# Designing a minibinder for a SAM-dependent methyltransferase

The target, a SAM-dependent methyltransferase from Eubacteriales (possibly one domain of it): MELSKRMNAVVSMVKKCDTVADIGTDHGYVPVYIIKNGISKKAFACDVNKGPLEKAKTNISNYNCSDFIETRLGSGLSVIKPFEVDTAIIAGMGGMLVIDILKNSKDTVQSLKQLVLQPQLDIDKVRRYIHSIGFKIEDEEMLIDEGKYYTVINAVKGNEKYDRDIDYIFGKCLIDKKSDILKKYAEFMLNKTENIIKNLSENNSESAVNKKNELEIECKFYREVLECL

The starting minibinder, 81 residues long: MRPFSEDMIDLVRAVRNGLSRSDFYQRMFEIANDFALFLDSSDFDFIYDLFRQPKISKSEIRVLRNFFGIEDSDEFFDFLQ

Co-folded model of the target and the binder:
Amino acid sequence: MELSKRMNAVVSMVKKCDTVADIGTDHGYVPVYIIKNGISKKAFACDVNKGPLEKAKTNISNYNCSDFIETRLGSGLSVIKPFEVDTAIIAGMGGMLVIDILKNSKDTVQSLKQLVLQPQLDIDKVRRYIHSIGFKIEDEEMLIDEGKYYTVINAVKGNEKYDRDIDYIFGKCLIDKKSDILKKYAEFMLNKTENIIKNLSENNSESAVNKKNELEIECKFYREVLECL
Amino acid sequence: MRPFSEDMIDLVRAVRNGLSRSDFYQRMFEIANDFALFLDSSDFDFIYDLFRQPKISKSEIRVLRNFFGIEDSDEFFDFLQ
């Protein structure tokens, strides 16, 4: 069985444990991989949609994992009881949806040993939120797959707070290990953002001025992080 | 998957016909993901406000080109003009 680069990055962050829940498992490949490689003894393949979950059931059966992987139809972590799993995986979602999933199942989230998160928007807000609920970020990975940048966050129970905004915006773990992918991202975004600012400077509307000011602040963050990479 | 310009033209029309900001965010997120656009939620706010305007200026169209400057976008920008 072959996983995409993104899925490989996600599963590589999962610590060996007894039970994992994969939230939004539209094909079930992650739970199958986890069971087949002995990362956990049991897994839950969870999705809000019947179609993806039926595909997951088929794949689970085809890999002879039906005794170890249970499918659950429902929204987010609502289908998982407190202490039922050690690790929750939430990948391929916008960051505000990730936060909403965690907020709506506080008792279950507090019972987890690990969160493996792959938010695709508002990643800084996700980092701030998990720090606010008693998780620390043990590791991060950033990758490019088919022209898209992805970030995977490995969080465990603990108290942590970062000192700098760039630590939340870009990921302190990625900065500390001098991620080449983060450097490429920040260089690309600095150049792109400077070009947008140039074009906004031709427009005196209130919205253009406000957007320009916002983007100038972002450029300061890109320059700041590049000094650390 | 639909062409970028078709999705964006439909989105502009929907916004001008009263599509909510939250529904716009969901559709813009899907388009940005499908076409690997480097946008965040504050960019979505800015774009939504531009799409609500009955006319989008030449300078605003240049800014939008910076956000969406992908190969298959000319039809969309012709529509905006």

The site combines the target's helical stretch from Tyr185 to Glu218 with strand residues Lys148 and Tyr149 and loops around Gly94 and Leu121. It offers hydrophobic surface mixed with lysines and glutamates. The binder approaches with helices 2, 3 and 4 and adjoining loops.

All structures and binding outcomes here are computer predictions, not measurements. Each candidate is compared with the working design, the best one up to that point.

## Candidate 1

What does Phe38→Asp do in the loop after helix 2?

Result: Predicted affinity is essentially unchanged, and the replacement is dropped. Phe38 lies against target Tyr149, Phe188 and Met189 and makes a backbone hydrogen bond to Lys192; aspartate only grazes them. The backbone bond to target Lys148 also passes from binder Asn33 to Leu37. The contacts do not explain why losing the ring costs so little.

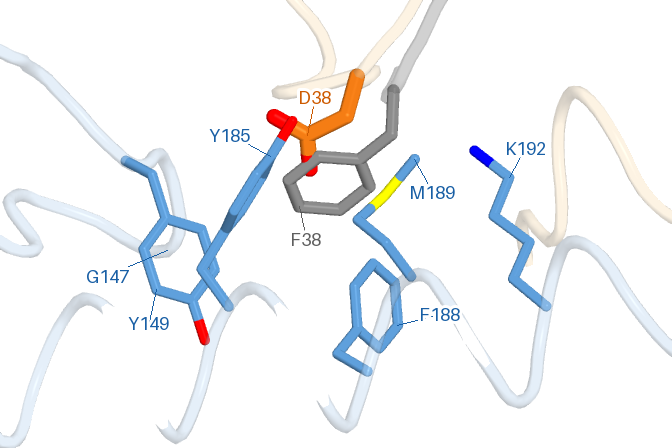
Phe38→Asp beside Tyr149, Phe188, Met189 and Lys192, with the old side chain gray, the new one orange and target residues blue. Only one of the repeated predictions is pictured each time, with dashes for its possible hydrogen bonds; a bond that most other predictions lack is treated as absent in the text.

## Candidate 2

How does helix 3 respond to Ser42→Glu/Asp43→Gln?

Result: Predicted affinity falls sharply, and both are rejected. Ser42 hydrogen-bonds to target Lys211 and Glu214, while Asp43 forms a salt bridge with Lys211. The candidate cannot be placed reliably. A new acid near Glu214, the loss of Asp43's charge, or both could be responsible.

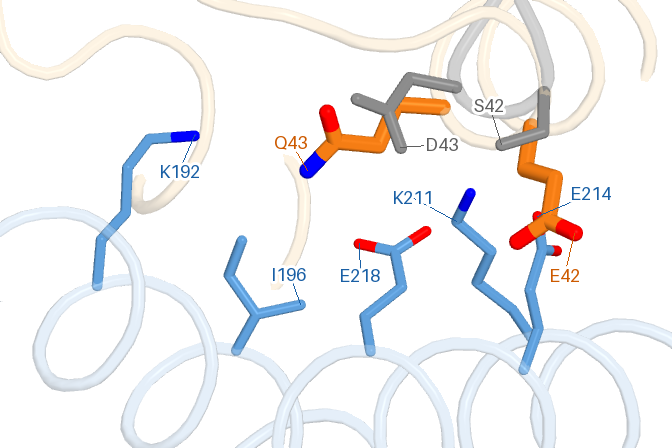
Ser42→Glu/Asp43→Gln, laid onto the earlier design's pose, near target Lys211 and Glu214.

## Candidate 3

What follows from Ala36→Val/Arg62→Asn, in a loop and helix 4?

Result: The modelled interaction holds level, and neither is kept. Ala36 rests against target Lys148, whereas valine just brushes Gly147. Asparagine gives up Arg62's salt bridge to target Glu202, suggesting that this bridge is dispensable.

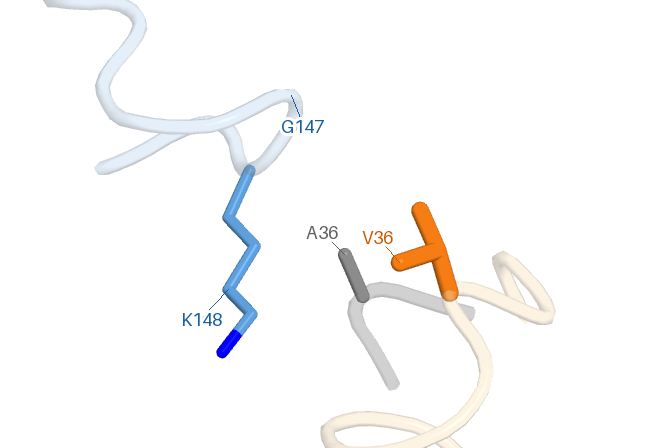
Ala36→Val beside target Gly147 and Lys148.

## Candidate 4

How does the loop replacement Phe38→His fare?

Result: Predicted affinity increases, and His38 enters the working design. Histidine keeps only the contact with target Tyr149, while binder Phe67 gains a backbone hydrogen bond to Lys192. A smaller, more polar ring may let the binder settle differently, though polarity alone brought no gain with aspartate.

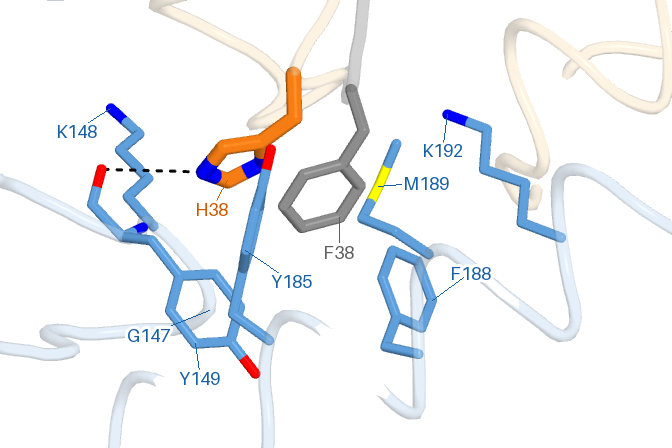
Phe38→His among target Tyr149, Phe188, Met189 and Lys192.

## Candidate 5

What happens with Asn66→Gly/Gly69→Glu, in helix 4 and the following loop?

Result: The modelled interaction gets stronger, and both are carried forward. Glycine largely gives up Asn66's contact with target Ile196 and loses its hydrogen bond to Asn199. Unlike Gly69, however, Glu69 reaches target Lys192, lying along it and forming a salt bridge. Elsewhere, binder His38 gains contact with Met189, and Glu60 loses a hydrogen bond to Asn203. The new charge pair is a plausible cause, but neither replacement is tested alone.

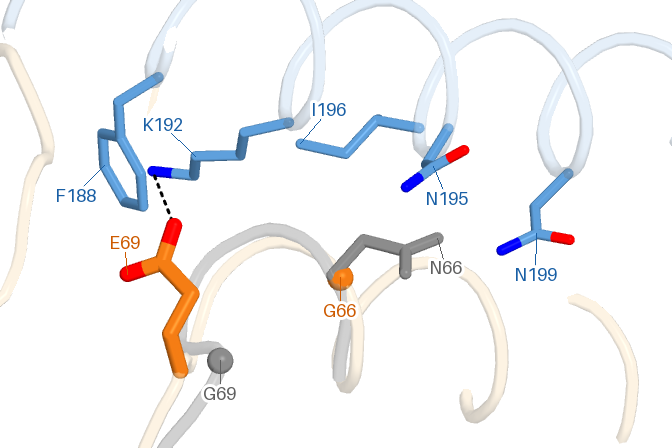
Asn66→Gly/Gly69→Glu near target Lys192, Ile196 and Asn199.

## Candidate 6

Does Leu37→Ile/Ser59→Glu, in a loop and helix 4, alter binding?

Result: Predicted affinity stays about the same, so the working design stands. Neither residue at position 37 engages the target consistently. Glu59 trades serine's hydrogen bond to target Asn203 for a glancing contact with Glu202, suggesting that the bond contributes little.

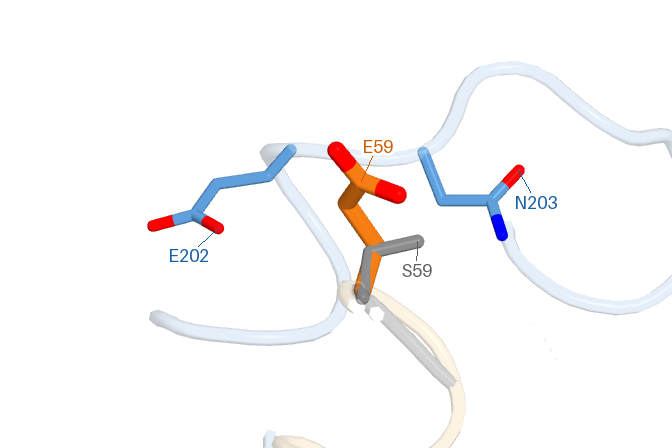
Ser59→Glu beside target Glu202 and Asn203.

## Candidate 7

What is the effect of Phe46→Glu in helix 3?

Result: The replacement is predicted to impair binding severely and is discarded. Phe46 sits against target Ser207 and Lys211, and with glutamate no dependable binding arrangement emerges. Although lysine ends in a positive charge, its stem is hydrocarbon, which probably suits a broad ring better than an acid.

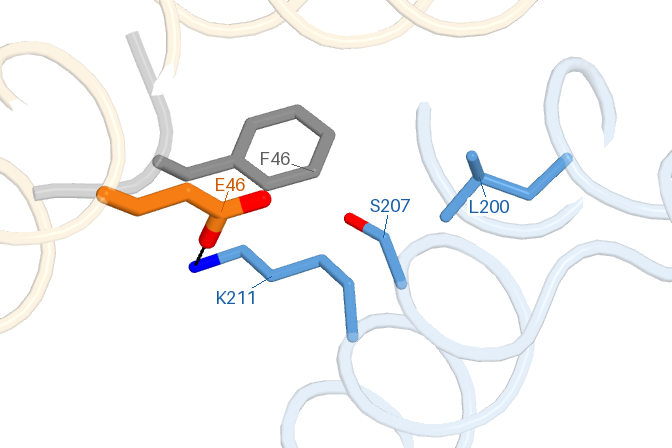
Phe46→Glu near target Leu200, Ser207 and Lys211.

## Candidate 8

What about Gln81→Arg at the binder's C-terminus?

Result: There is no appreciable change in predicted affinity, and Gln81 stays. Neither side chain has a lasting contact with the target, so the added charge apparently finds no partner.

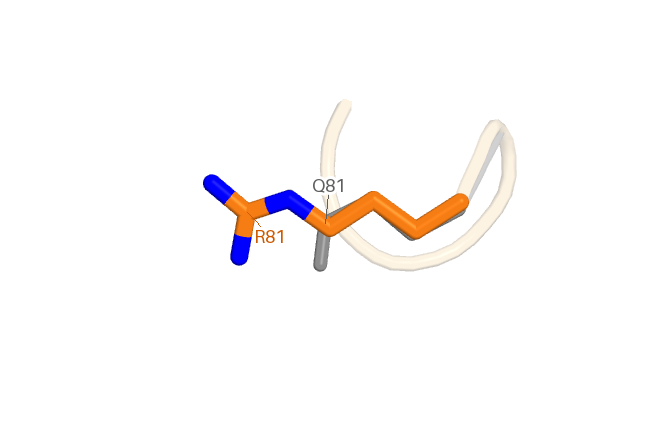
Gln81→Arg, with no target residue close enough to draw.

## Candidate 9

How does Asp40→Ser, just before helix 3, affect the interaction?

Result: Predicted affinity rises, and Ser40 joins the working design. Asp40 sits near target Glu218, placing two negative charges together. Neutral serine only skims target Leu121, so the benefit probably comes from relieving repulsion.

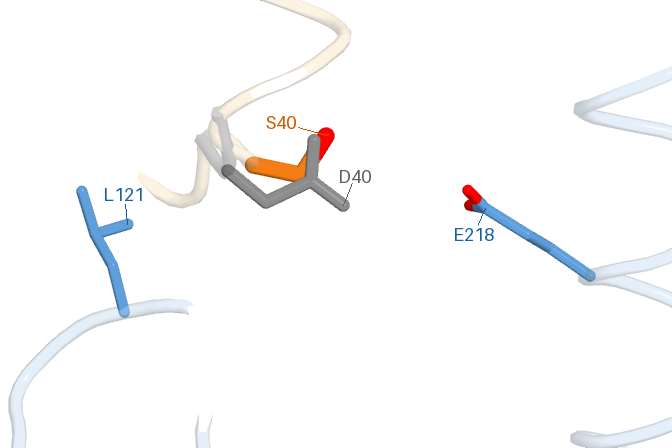
Asp40→Ser near target Leu121 and Glu218.

## Candidate 10

What does the loop replacement Ile56→Asn bring?

Result: The modelled interaction is about as strong as before, and Ile56 remains. Neither residue keeps hold of the target, which may explain why swapping a hydrophobic side chain for a polar one matters little.

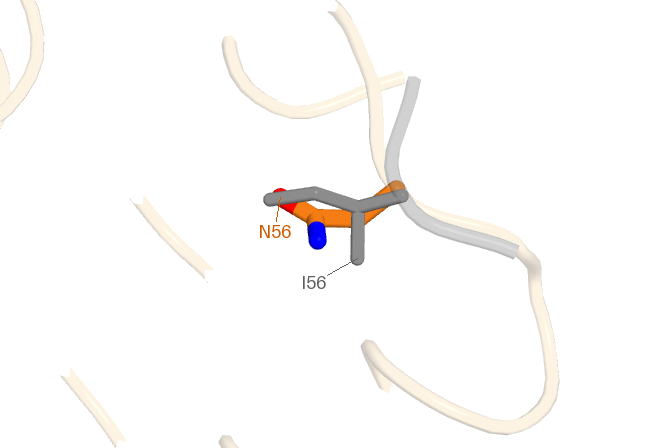
Ile56→Asn, with no target residue within drawing range.

## Candidate 11

What comes of Glu30→Arg/Phe46→Tyr/Ser73→Glu, in helix 2, helix 3 and a loop?

Result: The set is predicted to improve binding, and all three are adopted. Tyr46 preserves the ring's contacts with target Ser207 and Lys211 and also reaches Leu200. Binder Leu37 gains a backbone hydrogen bond to Lys148. Positions 30 and 73 make no persistent contact before or after. Tyrosine's extra reach is a reasonable explanation, though its contribution is not isolated.

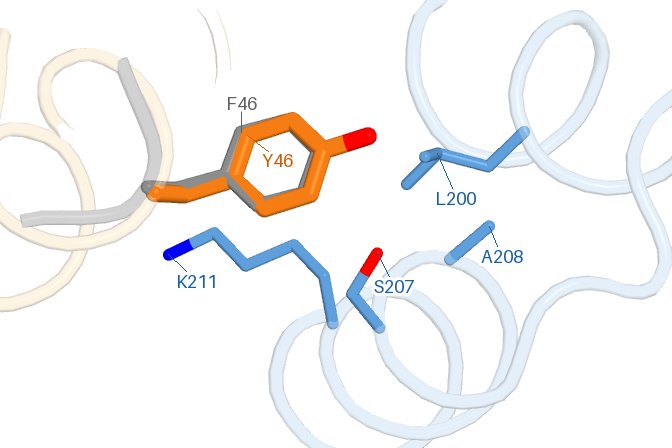
Phe46→Tyr beside target Leu200, Ser207 and Lys211.

## Candidate 12

How do the loop replacements Ala36→Gln/Glu69→Asp perform?

Result: Predicted affinity decreases, and neither is retained. Gln36 contacts target Gly147 and Lys148 as alanine does, but binder Leu37 loses its backbone bond to Lys148. Asp69, one carbon shorter than glutamate, loses the salt bridge to target Lys192. Reach may therefore matter as well as charge, although either replacement could contribute.

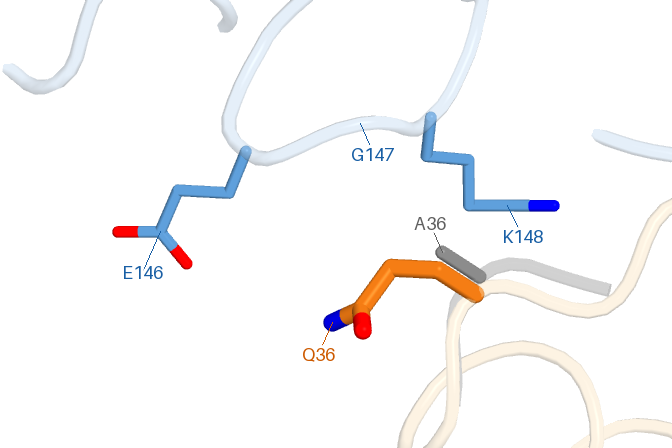
Ala36→Gln near target Glu146, Gly147 and Lys148.

## Candidate 13

What does Ser59→Ala do in helix 4?

Result: Predicted affinity hardly moves, and serine stays. By now Ser59 only brushes target Glu202 and Asn203, so its hydroxyl seems to offer little. Alanine loses even that touch, and binder Ala36 loses contact with Gly147.

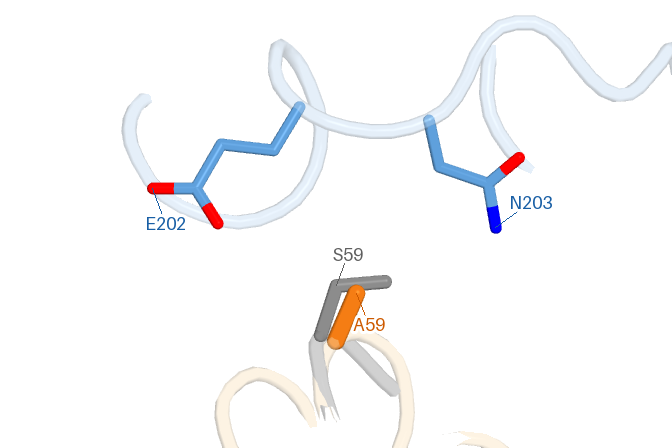
Ser59→Ala near target Glu202 and Asn203.

## Candidate 14

And Ser59→Val/Asp74→Glu, in helix 4 and a loop?

Result: The modelled interaction is effectively unaltered, and both are set aside. Valine rests against target Glu202 more fully than serine, but a small hydrophobic group probably gains little beside an acid. Neither residue at position 74 engages the target.

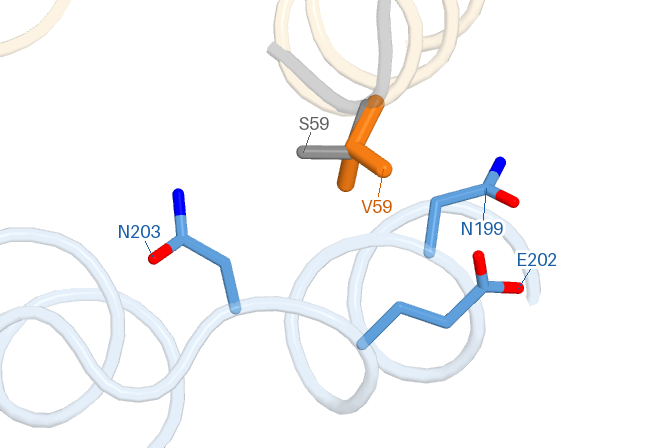
Ser59→Val near target Asn199, Glu202 and Asn203.

## Candidate 15

What happens with Arg52→Ala/Lys58→Glu/Ser59→Val, across helices 3 and 4?

Result: Predicted affinity remains comparable, leaving the working design as it is. Val59 again meets target Glu202. Positions 52 and 58 have no regular partner in either form, consistent with their tolerating a considerable shift in charge.

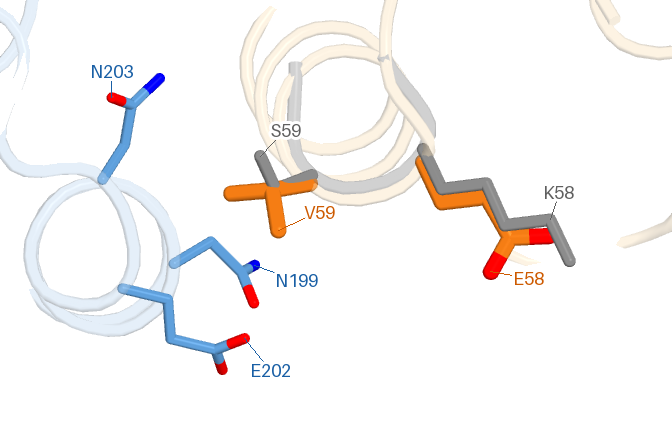
Lys58→Glu/Ser59→Val near target Asn199, Glu202 and Asn203.

## Candidate 16

How does Leu37→Met/Asp43→Ser/Glu69→Lys, in helix 3 and two loops, turn out?

Result: The modelled interaction gets much weaker, and all three are rejected. In the working design, Leu37's backbone bonds to target Lys148, Asp43 pairs with Lys211 despite nearby Glu214, and Glu69 pairs with Lys192. The candidate has no trustworthy bound structure. Removing both acids and putting lysine near Lys192 probably hurts, but the individual effects cannot be separated.

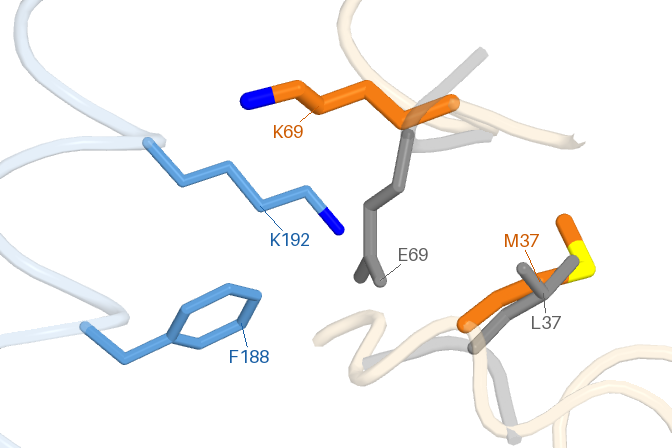
Leu37→Met/Glu69→Lys with target Phe188 and Lys192.

## What this target wants from a binder

The best design overall is candidate 11: MRPFSEDMIDLVRAVRNGLSRSDFYQRMFRIANDFALHLSSSDFDYIYDLFRQPKISKSEIRVLRGFFEIEDEDEFFDFLQ

It carries Glu30→Arg/Phe38→His/Asp40→Ser/Phe46→Tyr/Asn66→Gly/Gly69→Glu/Ser73→Glu. Its predicted affinity is far higher than the starting design's, and its interface is modelled with confidence.

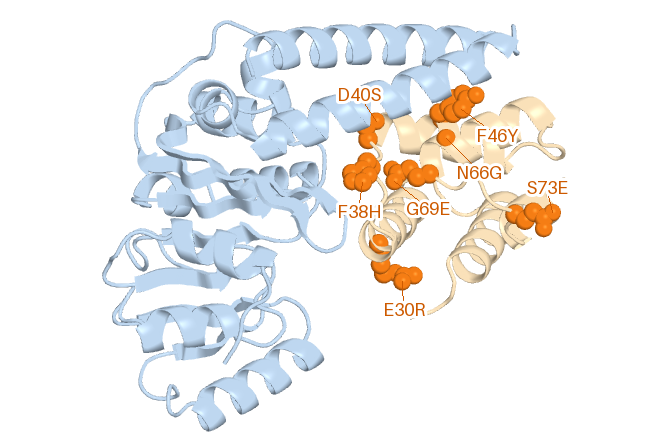
The final complex, with the target pale blue, the binder pale orange and side chains that differ from the start as orange spheres.

The predictions favor an aromatic ring at binder position 46, against target Leu200, Ser207 and Lys211. They favor histidine at 38, which ultimately contacts Tyr149, Phe188 and Met189, and a small neutral residue at 40, near Glu218. Evidence from combined replacements supports glutamate at 69 for Lys192, and keeping Ser42 and Asp43 for the Lys211 and Glu214 patch.

Other binder contacts go untested: Phe29 and Phe44 against target Leu121, Val63 against Leu200, Phe67 against Ile196, and hydrogen bonds from Asn33 to Gln120 and Ser41 to Asp122. Position 59 tolerates varied side chains, while changes at 52, 56, 58, 74 and 81 make little predicted difference.

The predictions argue against an acid at 40 or 46 and, less conclusively, against disturbing the Ser42 and Asp43 pair or shortening or reversing the charge of Glu69.